Reading mutations in a minibinder against an anti-sigma factor antagonist

The target is an anti-sigma factor antagonist from Rhodospirillales, possibly one domain of the protein: MDFTVSDVHDLTEIRLSGRMTFTDHNAFRSVIAAMDRPAGHRVVFDLSDLEFVDSTGLGVFFIAHDTARRKDLRLAMQGVRDQVHRVFRAANLHGIIAVSA

The starting design is a minibinder of 70 residues: GPKLTAELKGDQVTFTDEAGKRKTKPFSSYPEELQYLIRLAVSRKLELEYLAEDDDGNIYFNILFPDLNQ

Co-folded model of the target and the binder:
């Protein structure tokens, strides 16, 4: 899994690509660290290039939700599709994080 | 991978495989992402699939969601 971060004004976009699995666990802290922004800041995960997520990868998004709540950030996800969409639905992630296609 | 179930009693998490073998470890010693998954699996009584064990004895697993496999 690879990720990139871009900042424009009060918006931070974190783009994830490839396969997000337990073998990537050493990078998960860096993904969450990119959310270190002032209160009221918008954070968007762009998942349009994310092709696969296992349960360990799913855990990162629960952490992202908790981080956004603790830091008073406006968290959303976009580009959720295919296998990733099915996993997010099964885990009911759409019930706690704003998700768009 | 082999199927597992998880139990959480206080700060002790126990994984049990199909043969009845058990592994118990402090819950607070697990990485945070695994802690969220363990809580989800226990609260929803979901079956797990074993993936790996790291050098610290942390068990990595997949949650088997009924909706994905039916």
């Amino acid at each position: 899994m690879d990720f990139t971060v871009s900042d424009v004004h009060d918006l931070t976009e974190i783009r994830l690509s490839g396969r997000m699995t337990f073998t990537d666990h050493n990078a998960f802290r860096s993904v969450i660290a990119a959310m270190d922004r002032p209160a009221g800041h918008r954070v968007v995960f762009d998942l349009s290039d994310l092709e696969f997520v296992d349960s360990t990868g799913l855990g990162v998004f629960f952490i992202a939700h908790d981080t956004a709540r603790r830091k008073d950030l406006r968290l959303a996800m976009q580009g959720v599709r295919d296998q990733v969409h099915r996993v997010f639905r099964a885990a009911n992630l759409h019930g706690i994080i704003a998700v768009s296609a | 991978g082999p199927k597992l179930t998880a139990e959480l009693k206080g700060d002790q998490v126990t994984f049990t495989d199909e043969a009845g073998k058990r592994k118990t470890k402090p819950f607070s010693s697990y990485p945070e992402e695994l802690q969220y998954l363990i809580r989800l699996a226990v609260s929803r009584k979901l079956e797990l699939e074993y993936l790996a064990e790291d050098d610290d004895g942390n068990i990595y697993f997949n949650i088997l969601f009924p909706d994905l496999n039916q």

The site is largely helical. The target's Ser55, Thr56 and Gly59 lie near its hydrophobic Leu58, Phe62 and Ile63, with acidic Asp66 further along. Phe22, on a target loop, meets the binder's strands, while the target's Arg86, Val87, Ala90 and Ala91 meet the binder's closing loop.

None of these binders has been made or tested, so every structure and outcome is computed. Each mutant is built on the working design, the best one so far. Mutated residues always belong to the binder, and the residues they contact belong to the target.

1. Binder Glu32 rests on target Ile63 near the like-charged Asp66, and Tyr36 covers Phe62, Ile63 and Asp66, hydrogen bonding to the last. What do Glu32→Asp and Tyr36→Leu do? Prediction: The pair is strongly deleterious, and no reliable complex emerges. Leucine cannot hydrogen bond to Asp66 and aspartate keeps the repelling charge, so both may contribute.

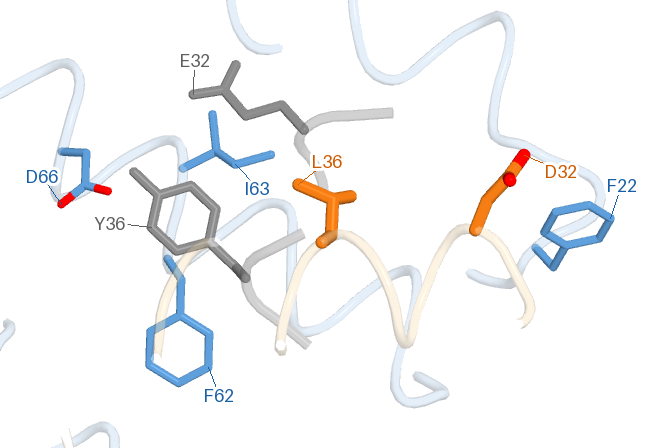
Tyr36→Leu and Glu32→Asp near target Phe62, Ile63 and Asp66, with old side chains gray, new ones orange and target residues blue. Here and below, any dashes link polar atoms that lie close in one sampled model; a bond that most other predictions lack is treated as absent in the text.

2. Glu33 lies against target Gly59 and Ile63, and Phe65 against Leu58, Ala90 and Ala91. How does shortening both, with Glu33→Asp and Phe65→Val, turn out? Prediction: The modelled interaction gets far weaker, and the binder's placement becomes uncertain. The smaller side chains may fall short of their partners.

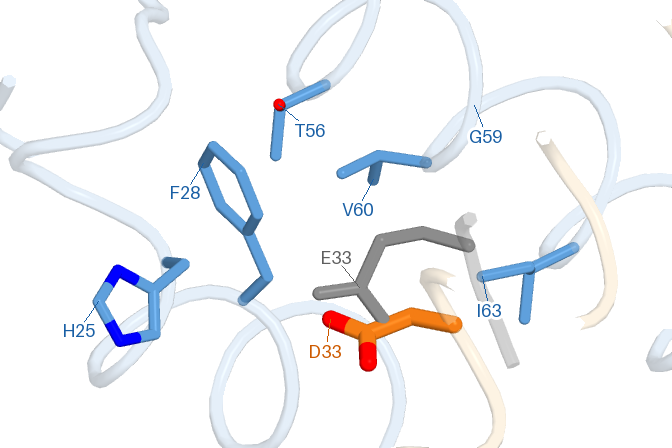
Glu33→Asp among target Phe28, Thr56, Gly59 and Ile63.

3. On the binder's helix, Tyr36 hydrogen bonds to target Asp66, and Arg44 to the backbone of Ala90. What follows from Tyr36→Asn and Arg44→Ile? Prediction: This mutant is much less likely to bind, by the model, and has no dependable pose. Isoleucine's side chain cannot donate a hydrogen bond, and asparagine is perhaps too short to replace tyrosine.

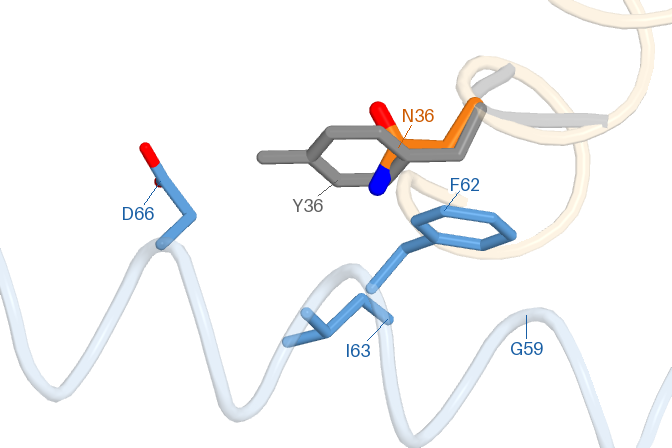
Tyr36→Asn, laid onto the working design's pose, beside target Phe62, Ile63 and Asp66.

4. Glu32 contacts target Ile63, Leu37 meets Ser55 and Gly59, Leu51 meets Phe22, and Leu68 touches Arg86, Val87 and Ala90. What happens with Glu32→Phe, Leu37→Tyr, Leu51→Asp and Leu68→Glu? Prediction: Computed binding is far weaker, with no clear docking arrangement. Crowding at 37 and acids in place of packed leucines are plausible causes, though none is isolated.

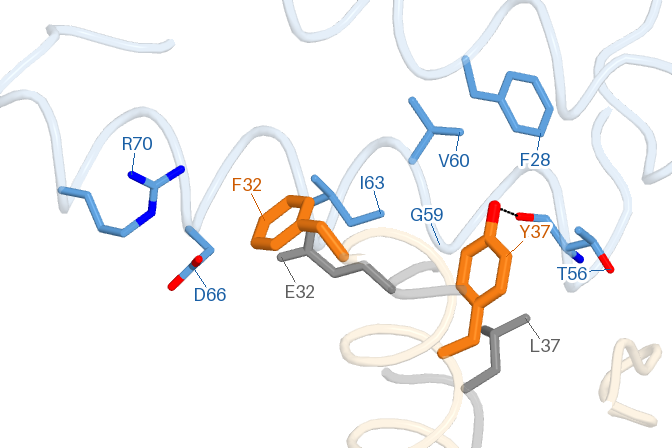
Leu37→Tyr and Glu32→Phe with target Thr56, Gly59, Ile63 and Asp66.

5. Glu32 leans on target Ile63, Leu34 grazes Thr56, Arg44 bonds to Ala90, and Phe65 spans Leu58, Ala90 and Ala91. How do Glu32→His, Leu34→Thr, Arg44→Gln and Phe65→Trp fare? Prediction: Together they are expected to hurt. Gln44 keeps the backbone bond, but His32 makes only faint contact, Thr34 has no steady partner, and Trp65 misses Leu58. These losses seem to outweigh packing gained elsewhere.

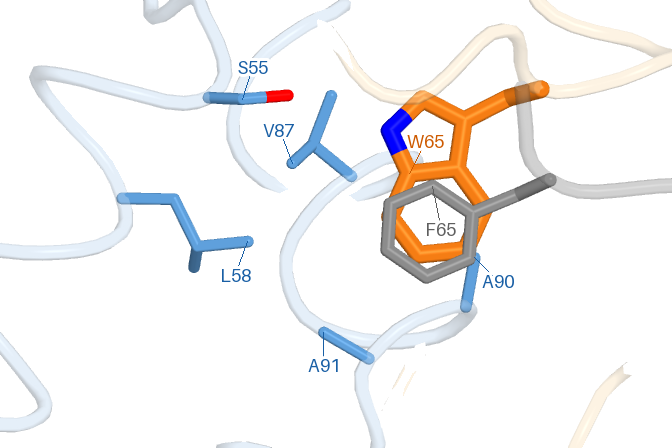
Phe65→Trp near target Leu58, Ala90 and Ala91.

6. Pro2 has no steady contact, Glu33 and Tyr36 share target Ile63, and Leu68 sits by Arg86, Val87 and Ala90. What comes of Pro2→Met, Glu33→Trp, Tyr36→Leu and Leu68→Glu? Prediction: The set is highly deleterious in the model, which yields no trustworthy pose. Tryptophan may be too bulky at 33, and leucine removes the bond to Asp66.

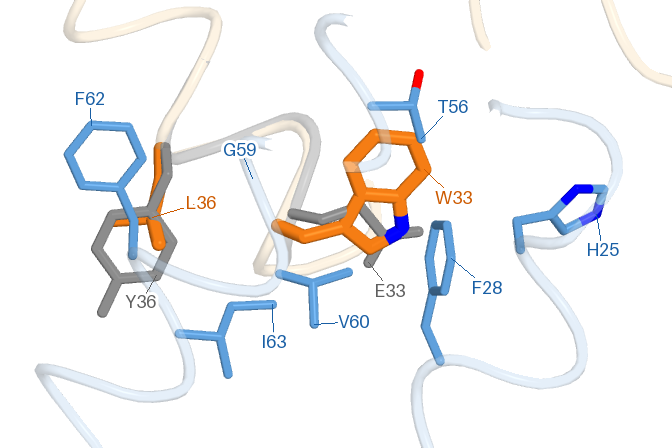
Glu33→Trp and Tyr36→Leu, overlaid on the working design's pose, near target Gly59, Phe62 and Ile63.

7. Glu33 and Leu37 both touch target Gly59, and Leu37 also reaches Ser55. What is the effect of Glu33→Thr with Leu37→Glu? Prediction: Binding is expected to be much weaker, and the complex is poorly defined. Burying a charge at 37 could be costly, as could losing reach at 33.

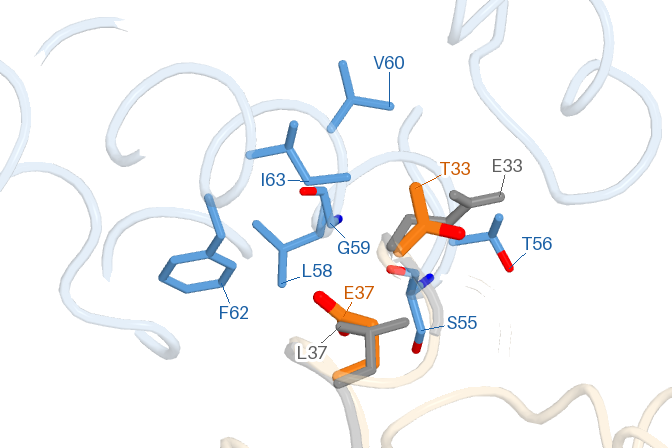
Leu37→Glu and Glu33→Thr beside target Ser55, Gly59 and Ile63.

8. Arg44 bonds to the target backbone at Ala90, while Leu68 rests on Arg86, Val87 and Ala90. Where do Arg44→Trp and Leu68→Met lead? Prediction: The pair is about neutral, and is not carried forward. Trp44 lies against Ala91, and Met68 keeps Val87 and Ala90. New packing may compensate for the lost hydrogen bond.

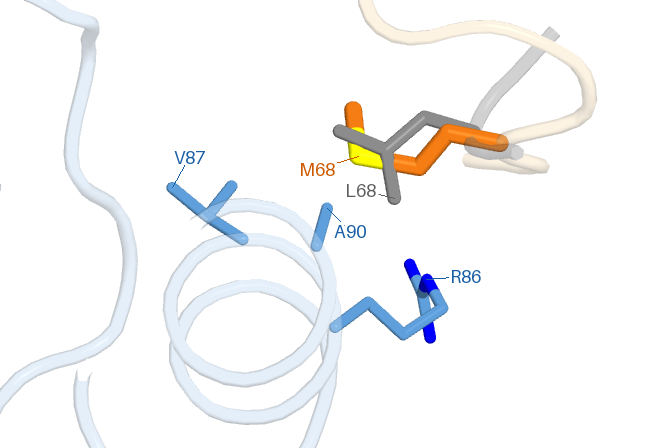
Leu68→Met with target Arg86, Val87 and Ala90.

9. Phe61 only brushes target Ser55 and Thr56, whereas Phe65 sits on Leu58, Ala90 and Ala91. What do Phe61→Ser and Phe65→Glu change? Prediction: The modelled interaction gets weaker. Ser61 stays peripheral, Glu65 has no lasting contact, and the binder's helix loses packing on Gly59, Phe62 and Asp66. A carboxylate probably suits the nonpolar patch around Leu58 poorly.

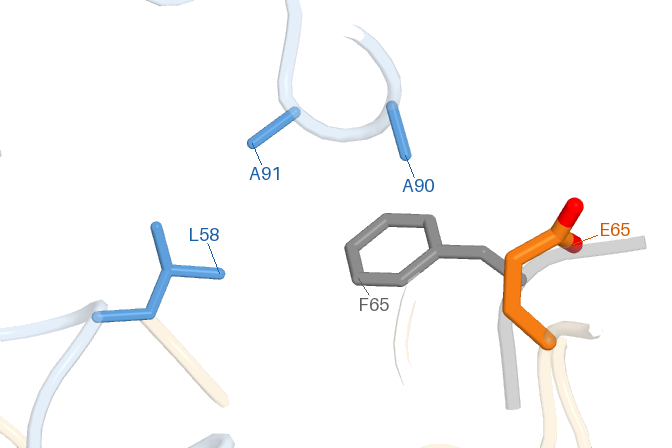
Phe65→Glu facing target Leu58, Ala90 and Ala91.

10. Glu32 touches target Ile63 close to Asp66, and Leu34 skims Thr56. How does the design respond to Glu32→Asn and Leu34→Phe? Prediction: It is less likely to bind, by the model. Phe34 engages Phe22 and Thr56, but Asn32 loses contact and binder Asn62 loses its bond to the Ser55 backbone. The larger ring may disturb that neighbouring bond.

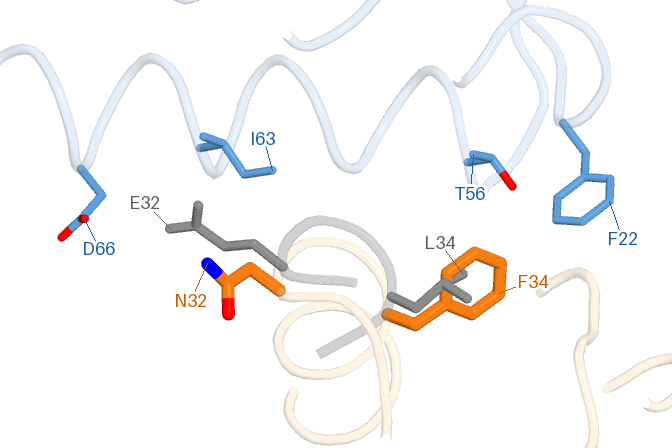
Glu32→Asn and Leu34→Phe among target Phe22, Thr56, Ile63 and Asp66.

11. Leu37 fits against target Ser55 and Gly59, and binder Asn62 hydrogen bonds to the Ser55 backbone. What about Leu37→Lys with Asn62→Met? Prediction: These are expected to hurt greatly, leaving no credible placement. Methionine gives up the hydrogen bond, and lysine probably brings charge into a snug spot.

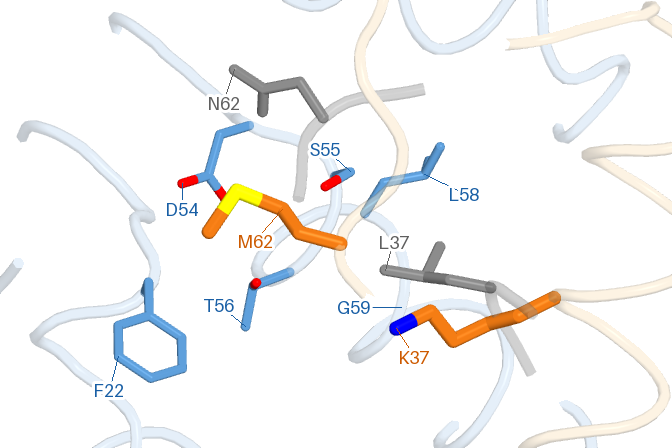
Leu37→Lys and Asn62→Met around target Asp54, Ser55 and Gly59.

12. Glu32 and Glu33 contact target Ile63, Ala52 touches Phe22, and Leu68 meets Arg86, Val87 and Ala90. What results from Glu32→Asp, Glu33→Phe, Ala52→Glu and Leu68→Asp? Prediction: Modelled binding is far weaker. Without a reliable pose, contacts cannot explain why, though acids at 52 and 68 may spoil nonpolar packing.

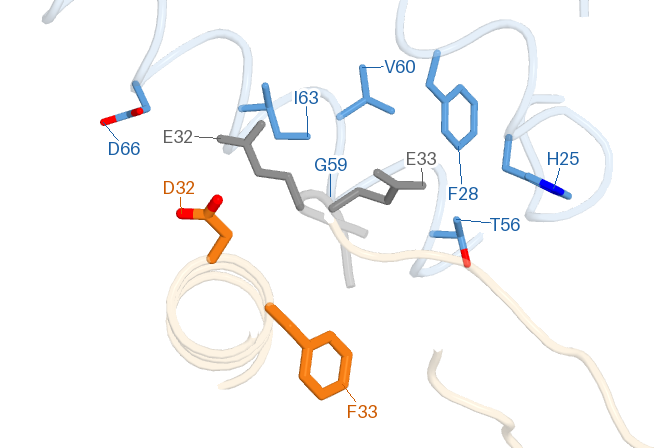
Glu33→Phe and Glu32→Asp, placed on the working design's pose, near target Phe28, Ile63 and Asp66.

13. Leu4 has no steady contact, Tyr36 bonds to target Asp66, Leu37 touches Ser55 and Gly59, and Tyr60 meets Phe22 and Thr56. How do Leu4→Met, Tyr36→Lys, Leu37→Ala and Tyr60→Ala fare? Prediction: The set is beneficial in the model and becomes the working design. Lys36 lies along Gly59, Phe62 and Ile63 and forms a salt bridge with Asp66. Ala37 keeps Ser55, Ala60 keeps Phe22, and Met4 stays out of contact. Binder Glu33 and Leu34 gain packing on Thr56, and binder Asn62 adds a hydrogen bond to Ser55. Charge pairing and a closer fit of the helix may explain the gain, but no single mutation can be credited.

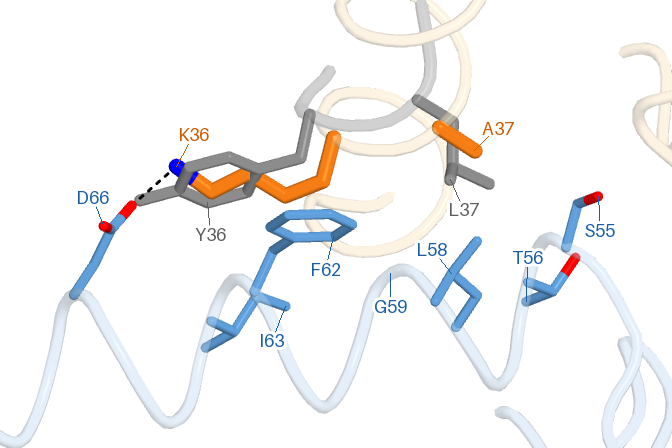
Tyr36→Lys and Leu37→Ala along target Ser55, Gly59, Phe62, Ile63 and Asp66.

14. Leu34 now rests on target Thr56, and Leu68 on Arg86 and Val87. What do Leu34→His and Leu68→Val bring? Prediction: The modelled interaction gets stronger, and both mutations are carried forward. His34 keeps Thr56, while Val68 retains only Arg86. The contacts do not explain the improvement.

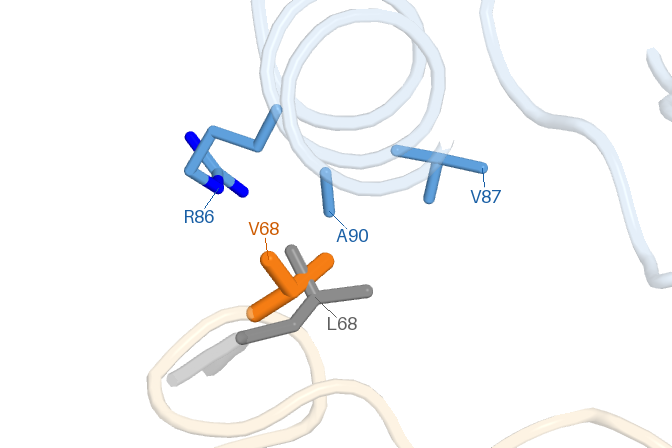
Leu68→Val beside target Arg86, Val87 and Ala90.

15. Pro31 touches target His25, and Glu33 now hydrogen bonds to His25 and forms a salt bridge with Arg29. Lys36 pairs with Asp66, and Arg44 bonds to Ala90. What follows from Pro31→Gly, Glu33→Asp, Lys36→Leu and Arg44→Lys? Prediction: Expected binding is much weaker, and the pose is unresolved. Leucine cannot form a salt bridge, and aspartate may be too short to keep glutamate's partners.

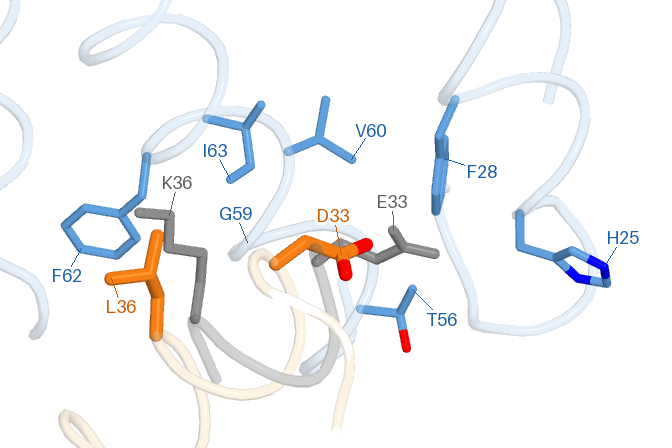
Glu33→Asp and Lys36→Leu near target His25, Phe28, Phe62 and Ile63.

16. Besides its polar bonds, Glu33 nestles against target Phe28, Thr56, Gly59 and Val60, while Leu40 just reaches Leu58, Phe62 and Ala91. How do Glu33→Ser and Leu40→Phe turn out? Prediction: By the model, the mutant is far less likely to bind. Phe40 settles on Phe62 and Ala91, but Ser33 keeps only Thr56. Binder Arg44, Leu51 and Phe65 also lose Ala90, Phe22 and Leu58, respectively. Losing glutamate's network is a likely cause, although the new ring may also shift the binder.

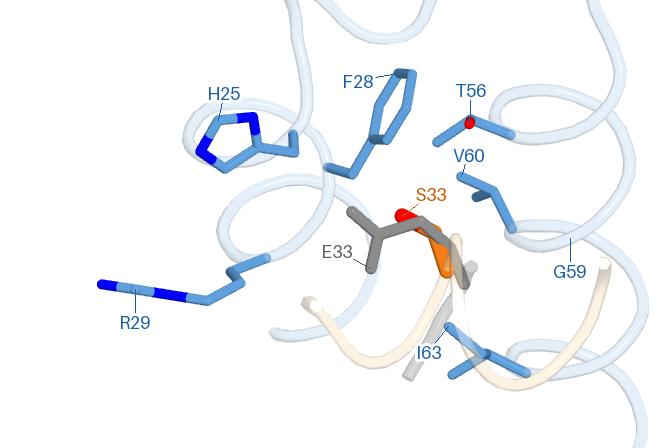
Glu33→Ser among target His25, Phe28, Arg29 and Thr56.

17. Glu32 lies on target Ile63, Glu33 pairs with Arg29, Leu51 touches Phe22, and Val68 meets Arg86. What is the effect of Glu32→Arg, Glu33→Asp, Leu51→Met and Val68→Ile? Prediction: The combination is expected to hurt severely, and no convincing complex forms. As in the other mutants carrying Asp33, keeping the charge may not make up for lost length.

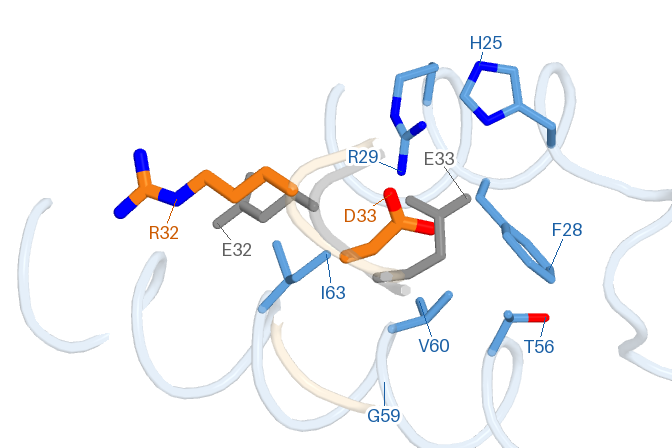
Glu33→Asp and Glu32→Arg, superimposed on the working design's pose, with target His25, Arg29 and Ile63.

18. His34 contacts target Thr56, and Ala60 contacts Phe22. What happens when His34→Leu and Ala60→Tyr restore the starting residues? Prediction: Computed binding is stronger, making this the working design. Leu34 only grazes Thr56, Tyr60 lies against Phe22, and binder Leu40 regains Phe62. An aromatic ring plausibly covers Phe22 better than a methyl group does, so the earlier gains may have come despite Ala60 or His34.

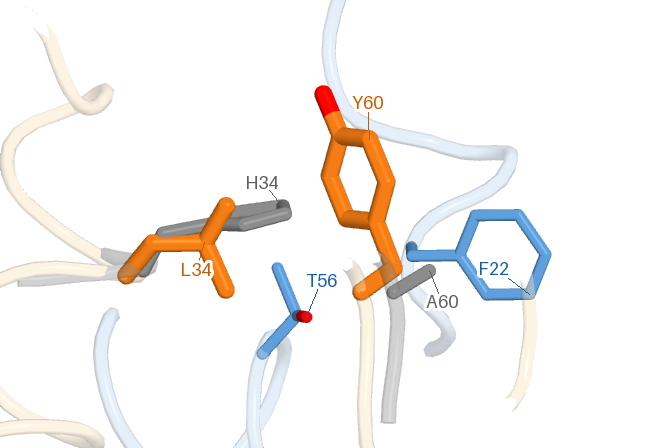
Ala60→Tyr and His34→Leu beside target Phe22 and Thr56.

19. Pro2 lacks a steady partner, Glu32 touches target Ile63, Lys36 pairs with Asp66, and Ala37 meets Ser55. Where do Pro2→Met, Glu32→Asp, Lys36→Tyr and Ala37→Thr lead? Prediction: The modelled interaction weakens, and the working design stands. Met2 remains free, Asp32 keeps Ile63, Tyr36 hydrogen bonds to Asp66, and Thr37 adds Leu58, while binder Pro31 and Glu33 regain His25. Losing the salt bridge or adding bulk at 37 may outweigh these extra contacts.

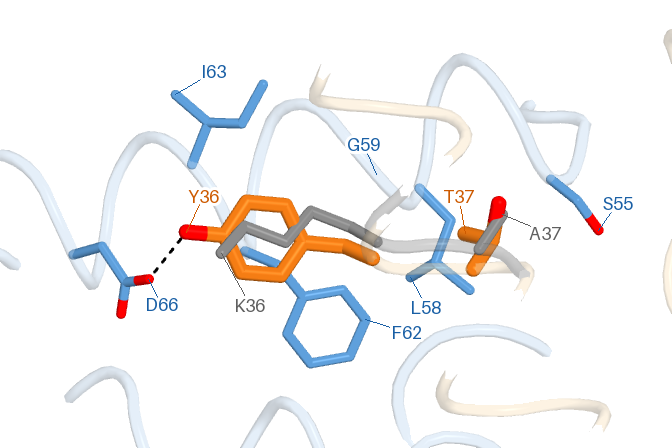
Lys36→Tyr and Ala37→Thr with target Ser55, Leu58, Phe62 and Asp66.

The best design is mutant 18, which is predicted to bind far better than the start. It carries Leu4→Met, Tyr36→Lys, Leu37→Ala and Leu68→Val: GPKMTAELKGDQVTFTDEAGKRKTKPFSSYPEELQKAIRLAVSRKLELEYLAEDDDGNIYFNILFPDVNQ

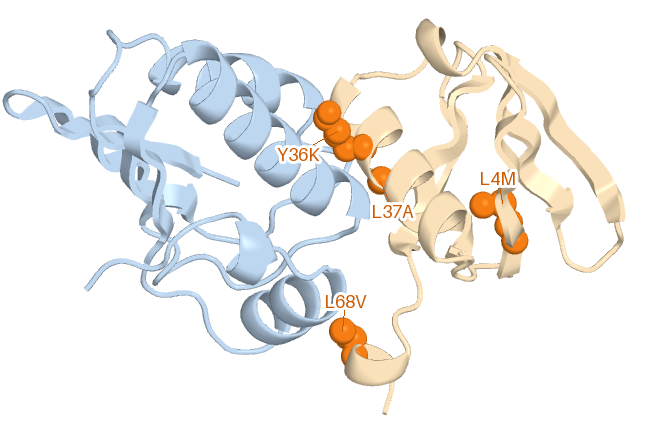
The final complex, with the target pale blue, the binder pale orange and side chains that differ from the start as orange spheres.

Against this target, the predictions favor a binder helix with long charged side chains that pack along their length and end at an opposite charge. Binder Glu33 crosses the surface around target Gly59 and pairs with Arg29, while Lys36 crosses target Phe62 and Ile63 and pairs with Asp66. Every mutant that replaces Glu33 fares far worse, though always alongside other mutations. Small alanine accompanies the best results at binder position 37.

Around the helix, the favored design keeps Leu51, Ala52 and aromatic Tyr60 on target Phe22, and hydrogen bonds from binder Asn62 and the binder Ile63 backbone to target Ser55. Binder Phe65 covers target Leu58, Ala90 and Ala91. Positions 44 and 68 appear more tolerant, with a modest nonpolar residue preferred at 68. The combined mutations argue against shortening or adding bulk at 33, leucine or asparagine at 36, bulk or charge at 37, replacing Phe65, and acids at 51, 52 or 68.